User: The target is an ABM domain-containing protein.

Target sequence: MTEVLEITTLQLAGGLTAADFIDANTDINAYLRRQPGFRWRRIVQREDRTILDIVAYDDLARARAGAAGITGEMGDSPVHDTIDHSTVDWQMTTVLQHVEGPRR

Starting antibody Fv, numbered sequentially along each chain (H: heavy, L: light; target residues have no prefix): VH: QVQLVESGGGVVQPGRSLRLSCAASGFTFRDYRMHWVRQAPGKGLEWVALIKRIGDKEYYSDSVKGRFTISRDNSKNTLYLQLKSLRPDDTAVYYCVGRDARKRYAYFDHWGQGTLVTVSS VL: DIQMTQSPSSLSASIGDRVTITCRASRHTYNGLNWYQHKPGRAPKLLIYESSRLHAGVPSRFSGSGSGTDFTFTISSLQPEDFATYYCQQNLFFSTAFGGGTKVDIK

In silico complex, binder last:
Amino acid sequence: MTEVLEITTLQLAGGLTAADFIDANTDINAYLRRQPGFRWRRIVQREDRTILDIVAYDDLARARAGAAGITGEMGDSPVHDTIDHSTVDWQMTTVLQHVEGPRR
Amino acid sequence: QVQLVESGGGVVQPGRSLRLSCAASGFTFRDYRMHWVRQAPGKGLEWVALIKRIGDKEYYSDSVKGRFTISRDNSKNTLYLQLKSLRPDDTAVYYCVGRDARKRYAYFDHWGQGTLVTVSS
Amino acid sequence: DIQMTQSPSSLSASIGDRVTITCRASRHTYNGLNWYQHKPGRAPKLLIYESSRLHAGVPSRFSGSGSGTDFTFTISSLQPEDFATYYCQQNLFFSTAFGGGTKVDIK
């Protein structure tokens, strides 16, 4: 069992903002909460405005199934219209180390 | 029993228009993303257009964009394709195709028998 | 926008032969590839989905593999009913793409 991060970089479709992208993700977040092995999601933005979308799963098999459903059962989601798909870079990565910060 | 039945094909002159229909039965039509796929004589399968479940968004191949319009009527379980400004290279068998949008893995679940469109002078 | 380059465009084979067909995507996606069989006068039939999953009722002599950009479809021992044209297909969010097809003829 090795934690996998699905890491996606993308540009938004012309004229859209990061807030538009976040709003369009409501159904995707609900979908992800239903996926076996889903751990967490962080959507971040670089200083050049590139979106980095990071989804953590228990293992590679769970990550692949989760990603497949984004195209399949979530293929009609409005989120897909917010993305310039020609700019998408997508990776499945294996977590080699996790260090937890101290709780306050 | 699942059925997709295309109709409206025929012989037309270049520059004319034609409307294809596809009657669906035996499955929950509104849960399917619907497509048109065509095959010209002696050629391979070519995707033409798709429409989302509720008909709010349509997408087209570059070869037909601006000339063809896909639409659906979920109350009548019917898919349509309006073909305008027809060219001889639009000659093909046109298939109505359904993809179950509830499934995790995307593939074409149901195919019609096809309807022939011939564009010639 | 994705282009699927399928090869060969045609081949001749004998009953019992191993047949291999390839598809290459113009860019990497993690969406799985589908394989269809198409015979004249009939609708295409799904054989393989998600690159390697056998559709229900499809004989085990059919198989698929690959990911990213390079995909392979194999018939381990060609049967008389397998003479047909085979197509790969990639589904995307706003489109789908078919390979050019591979016609498998009797030698």

Every structure and effect on binding here is computed rather than measured.

What does L:F93Y+L:F94D do?

Advisor: It is expected to leave binding about the same, so the starting design remains the reference. In CDR-L3, L:Y93 keeps the phenylalanine's contacts with H80 and H85 but loses I70 and T71. L:D94 gives up H80, D81 and H85, so an aromatic ring seems dispensable there.

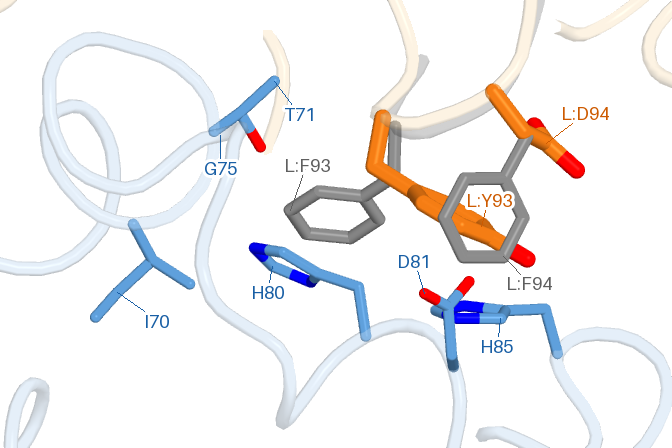
L:F93Y+L:F94D near I70, T71, H80, D81 and H85, with old side chains gray, new ones orange and target residues blue. Only one of the repeated predictions is pictured each time, with dashes for its possible hydrogen bonds; only those that persist from model to model count as bonds in the text.

User: And H:R33K+H:R104D?

Advisor: This mutant is predicted to diminish binding sharply, and it cannot be placed reliably on the target. In the reference, H:R33 in CDR-H1 forms a salt bridge with D76 and hydrogen-bonds to the G75 backbone. H:R104 in CDR-H3 hydrogen-bonds to Y31, Q35 and the A65 backbone while lying against A65 and A68. Aspartate probably lacks the reach and the donors for that role, though either change could be responsible.

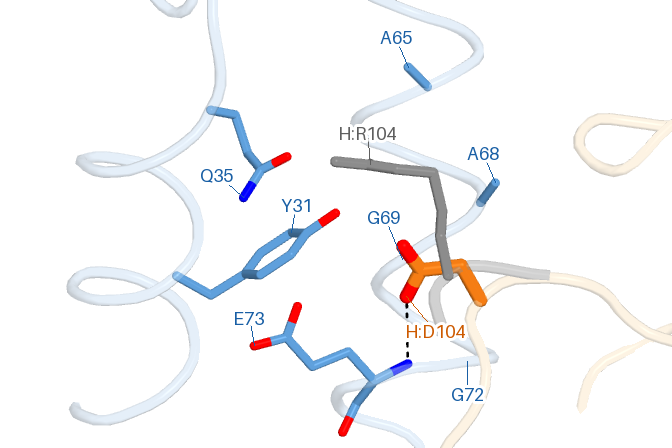
H:R104D near Y31, Q35, A65 and A68.

User: What about H:R104S+L:F94M?

Advisor: It is expected to hurt badly, leaving the binding mode uncertain. Since L:F94 was replaced earlier at little apparent cost, suspicion falls on serine, which is likely too short to span Y31, Q35 and A65.

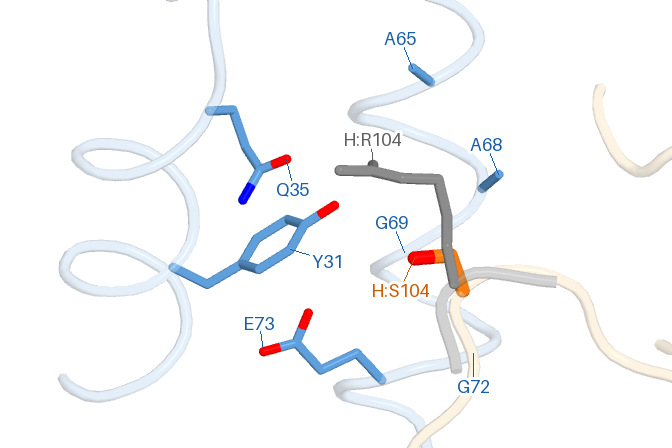
H:R104S near Y31, Q35 and A65.

User: How does H:R33H+H:R104V fare?

Advisor: The pair is predicted to diminish binding greatly. H:H33 loses G75 and D76, and H:V104, with no side-chain donors, retains only A68. The antibody shifts, gaining contacts with D81, H85 and S86 while H:K52 and H:R53 lose contacts with D76 and H:R99 releases G72.

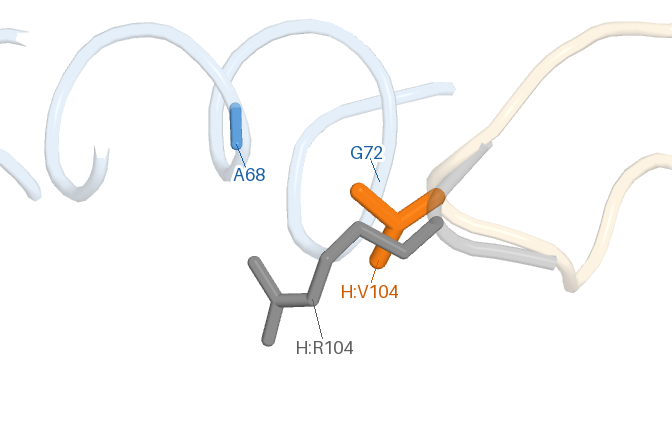
H:R104V near A68 and G72, with the old binder laid onto the new pose.

User: And H:R33P+H:R104L?

Advisor: These changes are expected to hurt severely, and no dependable complex emerges. Neither side chain can supply arginine's charge or hydrogen bonds, though their separate costs are unknown.

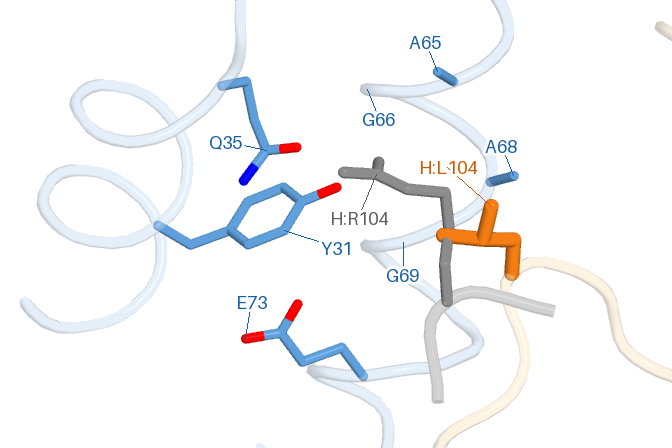
H:R104L near Y31, Q35, A65 and A68.

User: What happens with H:R99Q+L:F94L?

Advisor: This mutant is predicted to boost binding and becomes the reference. In CDR-H3, H:Q99 trades arginine's hydrogen bond to the G72 backbone for a glancing touch on T71 and G72, while L:L94 keeps only H85. Meanwhile H:R33 settles against G75 and H:A106 against T71. Smaller side chains may let neighbors sit closer, but neither change can be credited alone.

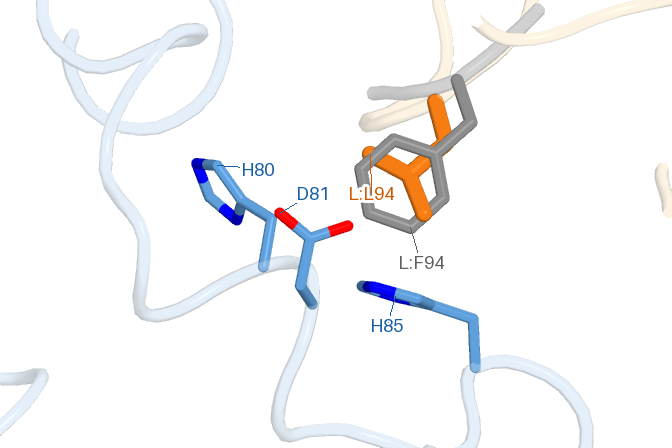
L:F94L near H80, D81 and H85.

User: What about H:K52N+L:F93S?

Advisor: It is expected to hurt a great deal, with no trustworthy placement. H:K52 in CDR-H2 had paired with D81 and hydrogen-bonded to the D76 and S77 backbones, while L:F93 covered I70, T71, H80 and H85. Removing both a charge and a broad nonpolar surface may be too much.

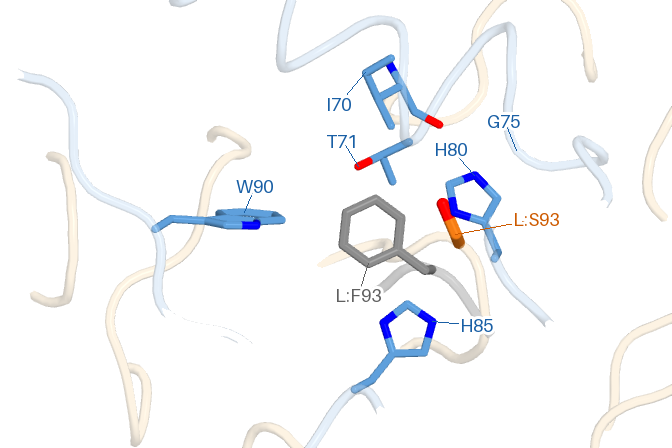
L:F93S near I70, T71, H80 and H85, with the mutant laid onto the earlier design's pose.

User: And H:R104L+L:Y30K?

Advisor: The prediction is that it diminishes binding. The antibody shifts, and H:L104 leaves Y31, Q35, A65 and A68 for T71, G75 and H80. In CDR-L1, L:K30 swaps tyrosine's contacts with W90, Q91 and M92 for a salt bridge with D89. That apparently cannot offset the losses, which include the H:R53 salt bridge with D76 and the H:K103 backbone bond with E73.

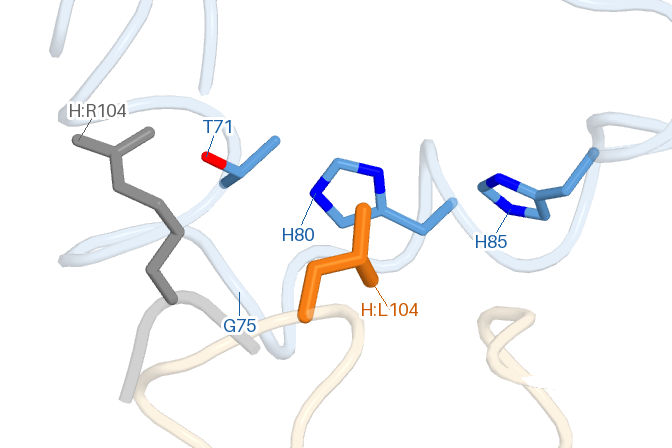
H:R104L near T71, G75 and H80, with the old binder laid onto the new pose.

User: What does H:D56Y+H:R104H do?

Advisor: It is expected to help, and both changes enter the reference. H:H104 loses Q35 and A68 but keeps the A65 backbone bond, rests against Y31 and G69, and hydrogen-bonds to E73, including backbone to backbone. A compact polar ring plausibly suits this spot. H:R33 gains a bond to the G72 backbone and H:K52 one to the G75 backbone, although H:K52 loses its D81 salt bridge, and both it and H:R53 lose a bond with D76. Position H:56 in CDR-H2 makes no lasting contact either way, but removing a negative charge from a loop facing D76 and D81 could contribute.

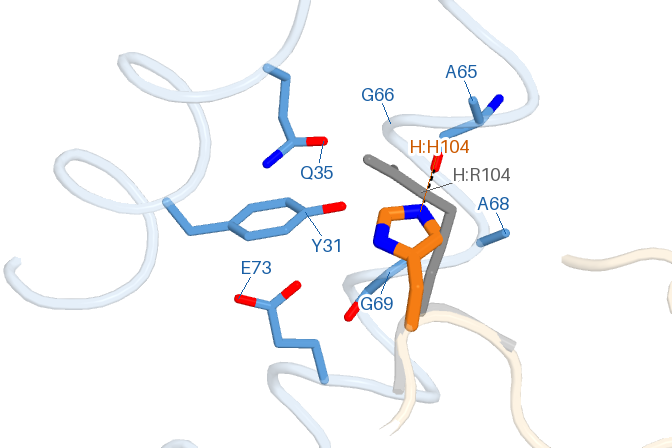
H:R104H near Y31, A65, G69 and E73.

User: And H:Y105F+L:N91D?

Advisor: This pair is predicted to diminish binding markedly. H:F105 still meets A68, and L:D91 grazes T71 as asparagine did. Elsewhere H:K52 regains D81, but H:A106 loses T71 and L:F93 loses I70 and H85. The changed residues' own contacts do not explain the drop; a poorly accommodated charge at L:91 is one possibility.

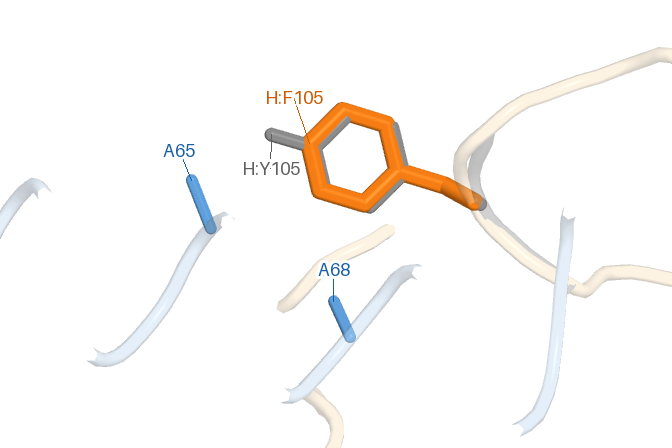
H:Y105F near A65 and A68.

User: What about H:K103A+L:Y30I?

Advisor: Binding is expected to stay much the same, so neither change is kept. H:A103 preserves the backbone bond with E73, which needs no lysine side chain. L:I30 stays against W90, exchanging V88 for A67 and M92.

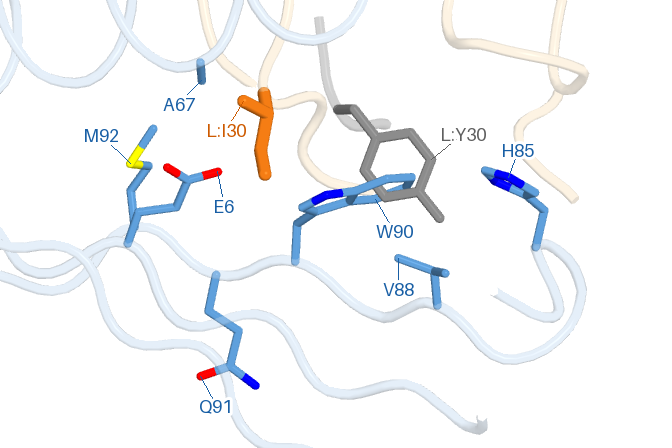
L:Y30I near A67, V88, W90 and M92.

User: And L:T29S+L:Y30I?

Advisor: It is predicted to make little difference, and the reference stands. L:S29 loses threonine's faint contact with W90, while L:I30 lies against A67 and W90. An aliphatic side chain seems adequate beside this tryptophan.

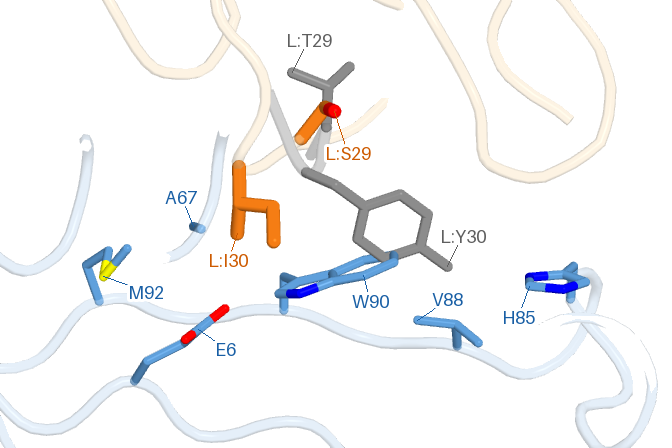
L:T29S+L:Y30I near A67, V88 and W90.

User: How does H:Y59W+L:N91D fare?

Advisor: It is expected to hurt. H:W59 in CDR-H2 keeps a hydrogen bond to D81 and adds H80 and H85, and L:D91 bonds to T71 through its backbone. However, L:N31 loses its T71 hydrogen bond, L:F93 loses I70, and H:K52 trades G75 for S77 and D81. Both mutants carrying L:N91D lose the I70 contact, which suggests the aspartate disturbs this area, though it never appears alone.

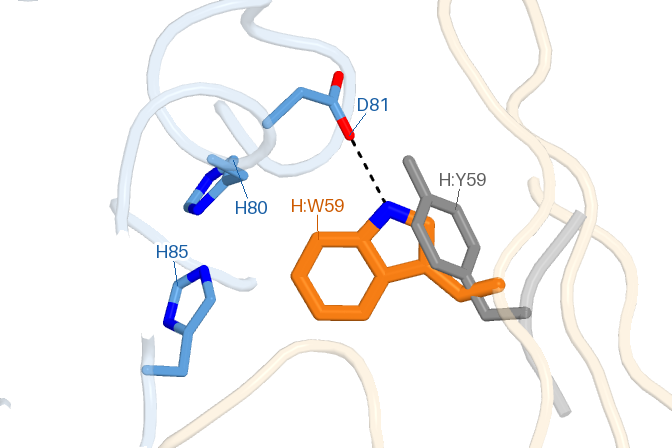
H:Y59W near H80, D81 and H85.

User: What about L:R27K+L:F93T?

Advisor: The expected effect on binding is about neutral, and the reference is unchanged. L:K27 in CDR-L1 loses arginine's hydrogen bond to the H85 backbone and just brushes H85 and V88. L:T93 keeps only H80 of the ring's partners. These contacts evidently matter less than their extent suggests.

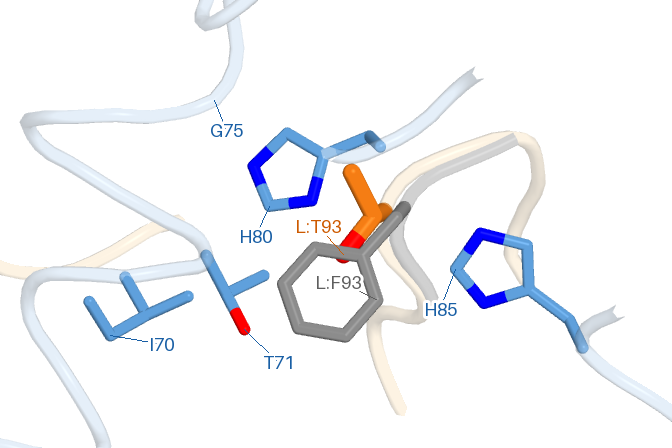
L:F93T near I70, T71, H80 and H85.

User: And H:A101N+H:Y105H?

Advisor: Together they are predicted to diminish binding steeply, and the antibody's placement becomes unreliable. H:A101 had sat at the edge of G72, E73 and D76, with H:Y105 against A68. Asparagine may crowd CDR-H3, or histidine may cover A68 poorly.

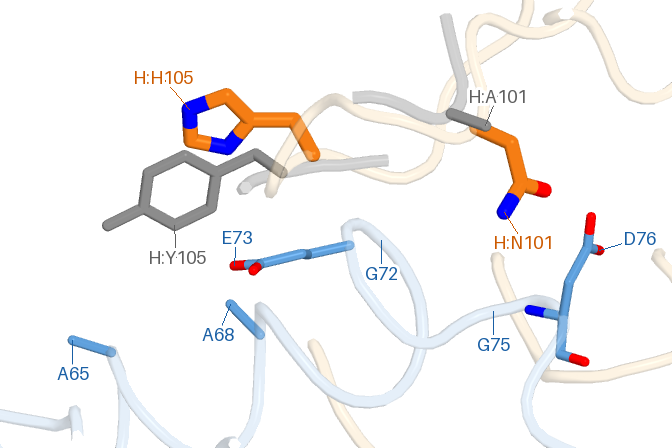
H:A101N+H:Y105H near A68, G72, E73 and D76.

User: What does H:I54L+L:Y30H do?

Advisor: It is expected to hurt. H:L54 in CDR-H2 loses isoleucine's contact with D76, and L:H30 keeps W90 but exchanges V88 for A67. H:A106 also leaves T71, despite new contacts elsewhere with T71, D81 and V88. Either altered branching at H:54 or greater polarity at L:30 could be the cause.

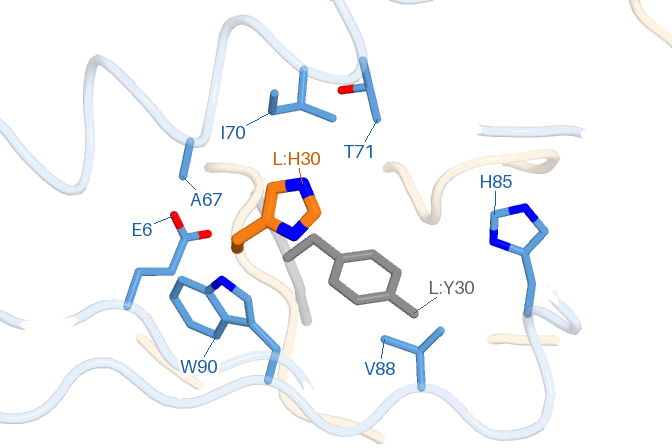
L:Y30H near A67, V88 and W90.

User: Which design comes out best, and what does this target want?

Advisor: The best carries H:D56Y+H:R99Q+H:R104H+L:F94L. It is predicted to bind far better than the start, with a confidently modelled interface.

Its sequence: VH: QVQLVESGGGVVQPGRSLRLSCAASGFTFRDYRMHWVRQAPGKGLEWVALIKRIGYKEYYSDSVKGRFTISRDNSKNTLYLQLKSLRPDDTAVYYCVGQDARKHYAYFDHWGQGTLVTVSS VL: DIQMTQSPSSLSASIGDRVTITCRASRHTYNGLNWYQHKPGRAPKLLIYESSRLHAGVPSRFSGSGSGTDFTFTISSLQPEDFATYYCQQNLFLSTAFGGGTKVDIK

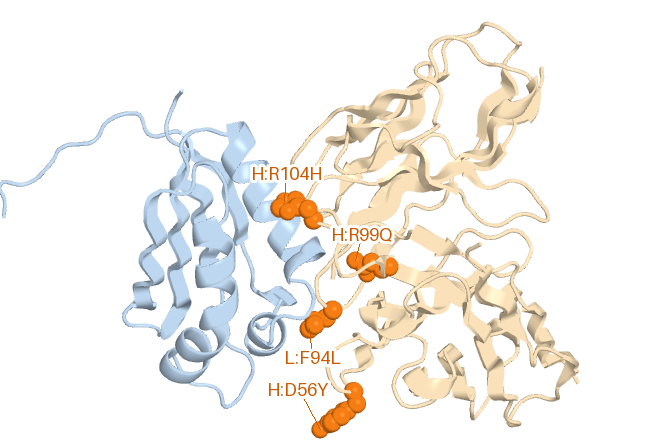
The whole final complex, with the target pale blue, the binder pale orange and side chains that differ from the start as orange spheres.

The predictions favor positive charges and hydrogen-bond donors facing the target's acidic patch: H:R33 and H:R53 at D76, and H:K57 and H:Y59 at D81, with H:K52 bonding to the G75 backbone. At H:104 they favor a sizable polar side chain that reaches Y31 and A65, with histidine, which also engages E73, in the best design. Around it, they favor keeping H:A101 small, H:Y105 against A68 and L:N31 bonded to T71.

The light chain's other contacts look more forgiving. Tyrosine or isoleucine at L:30 suits W90, and L:93 and L:94 accept varied side chains near H80 and H85. Because the changes came in pairs, individual blame is uncertain, but the predictions argue against replacing H:R33, putting small, acidic or aliphatic residues at H:104, and introducing aspartate at L:91.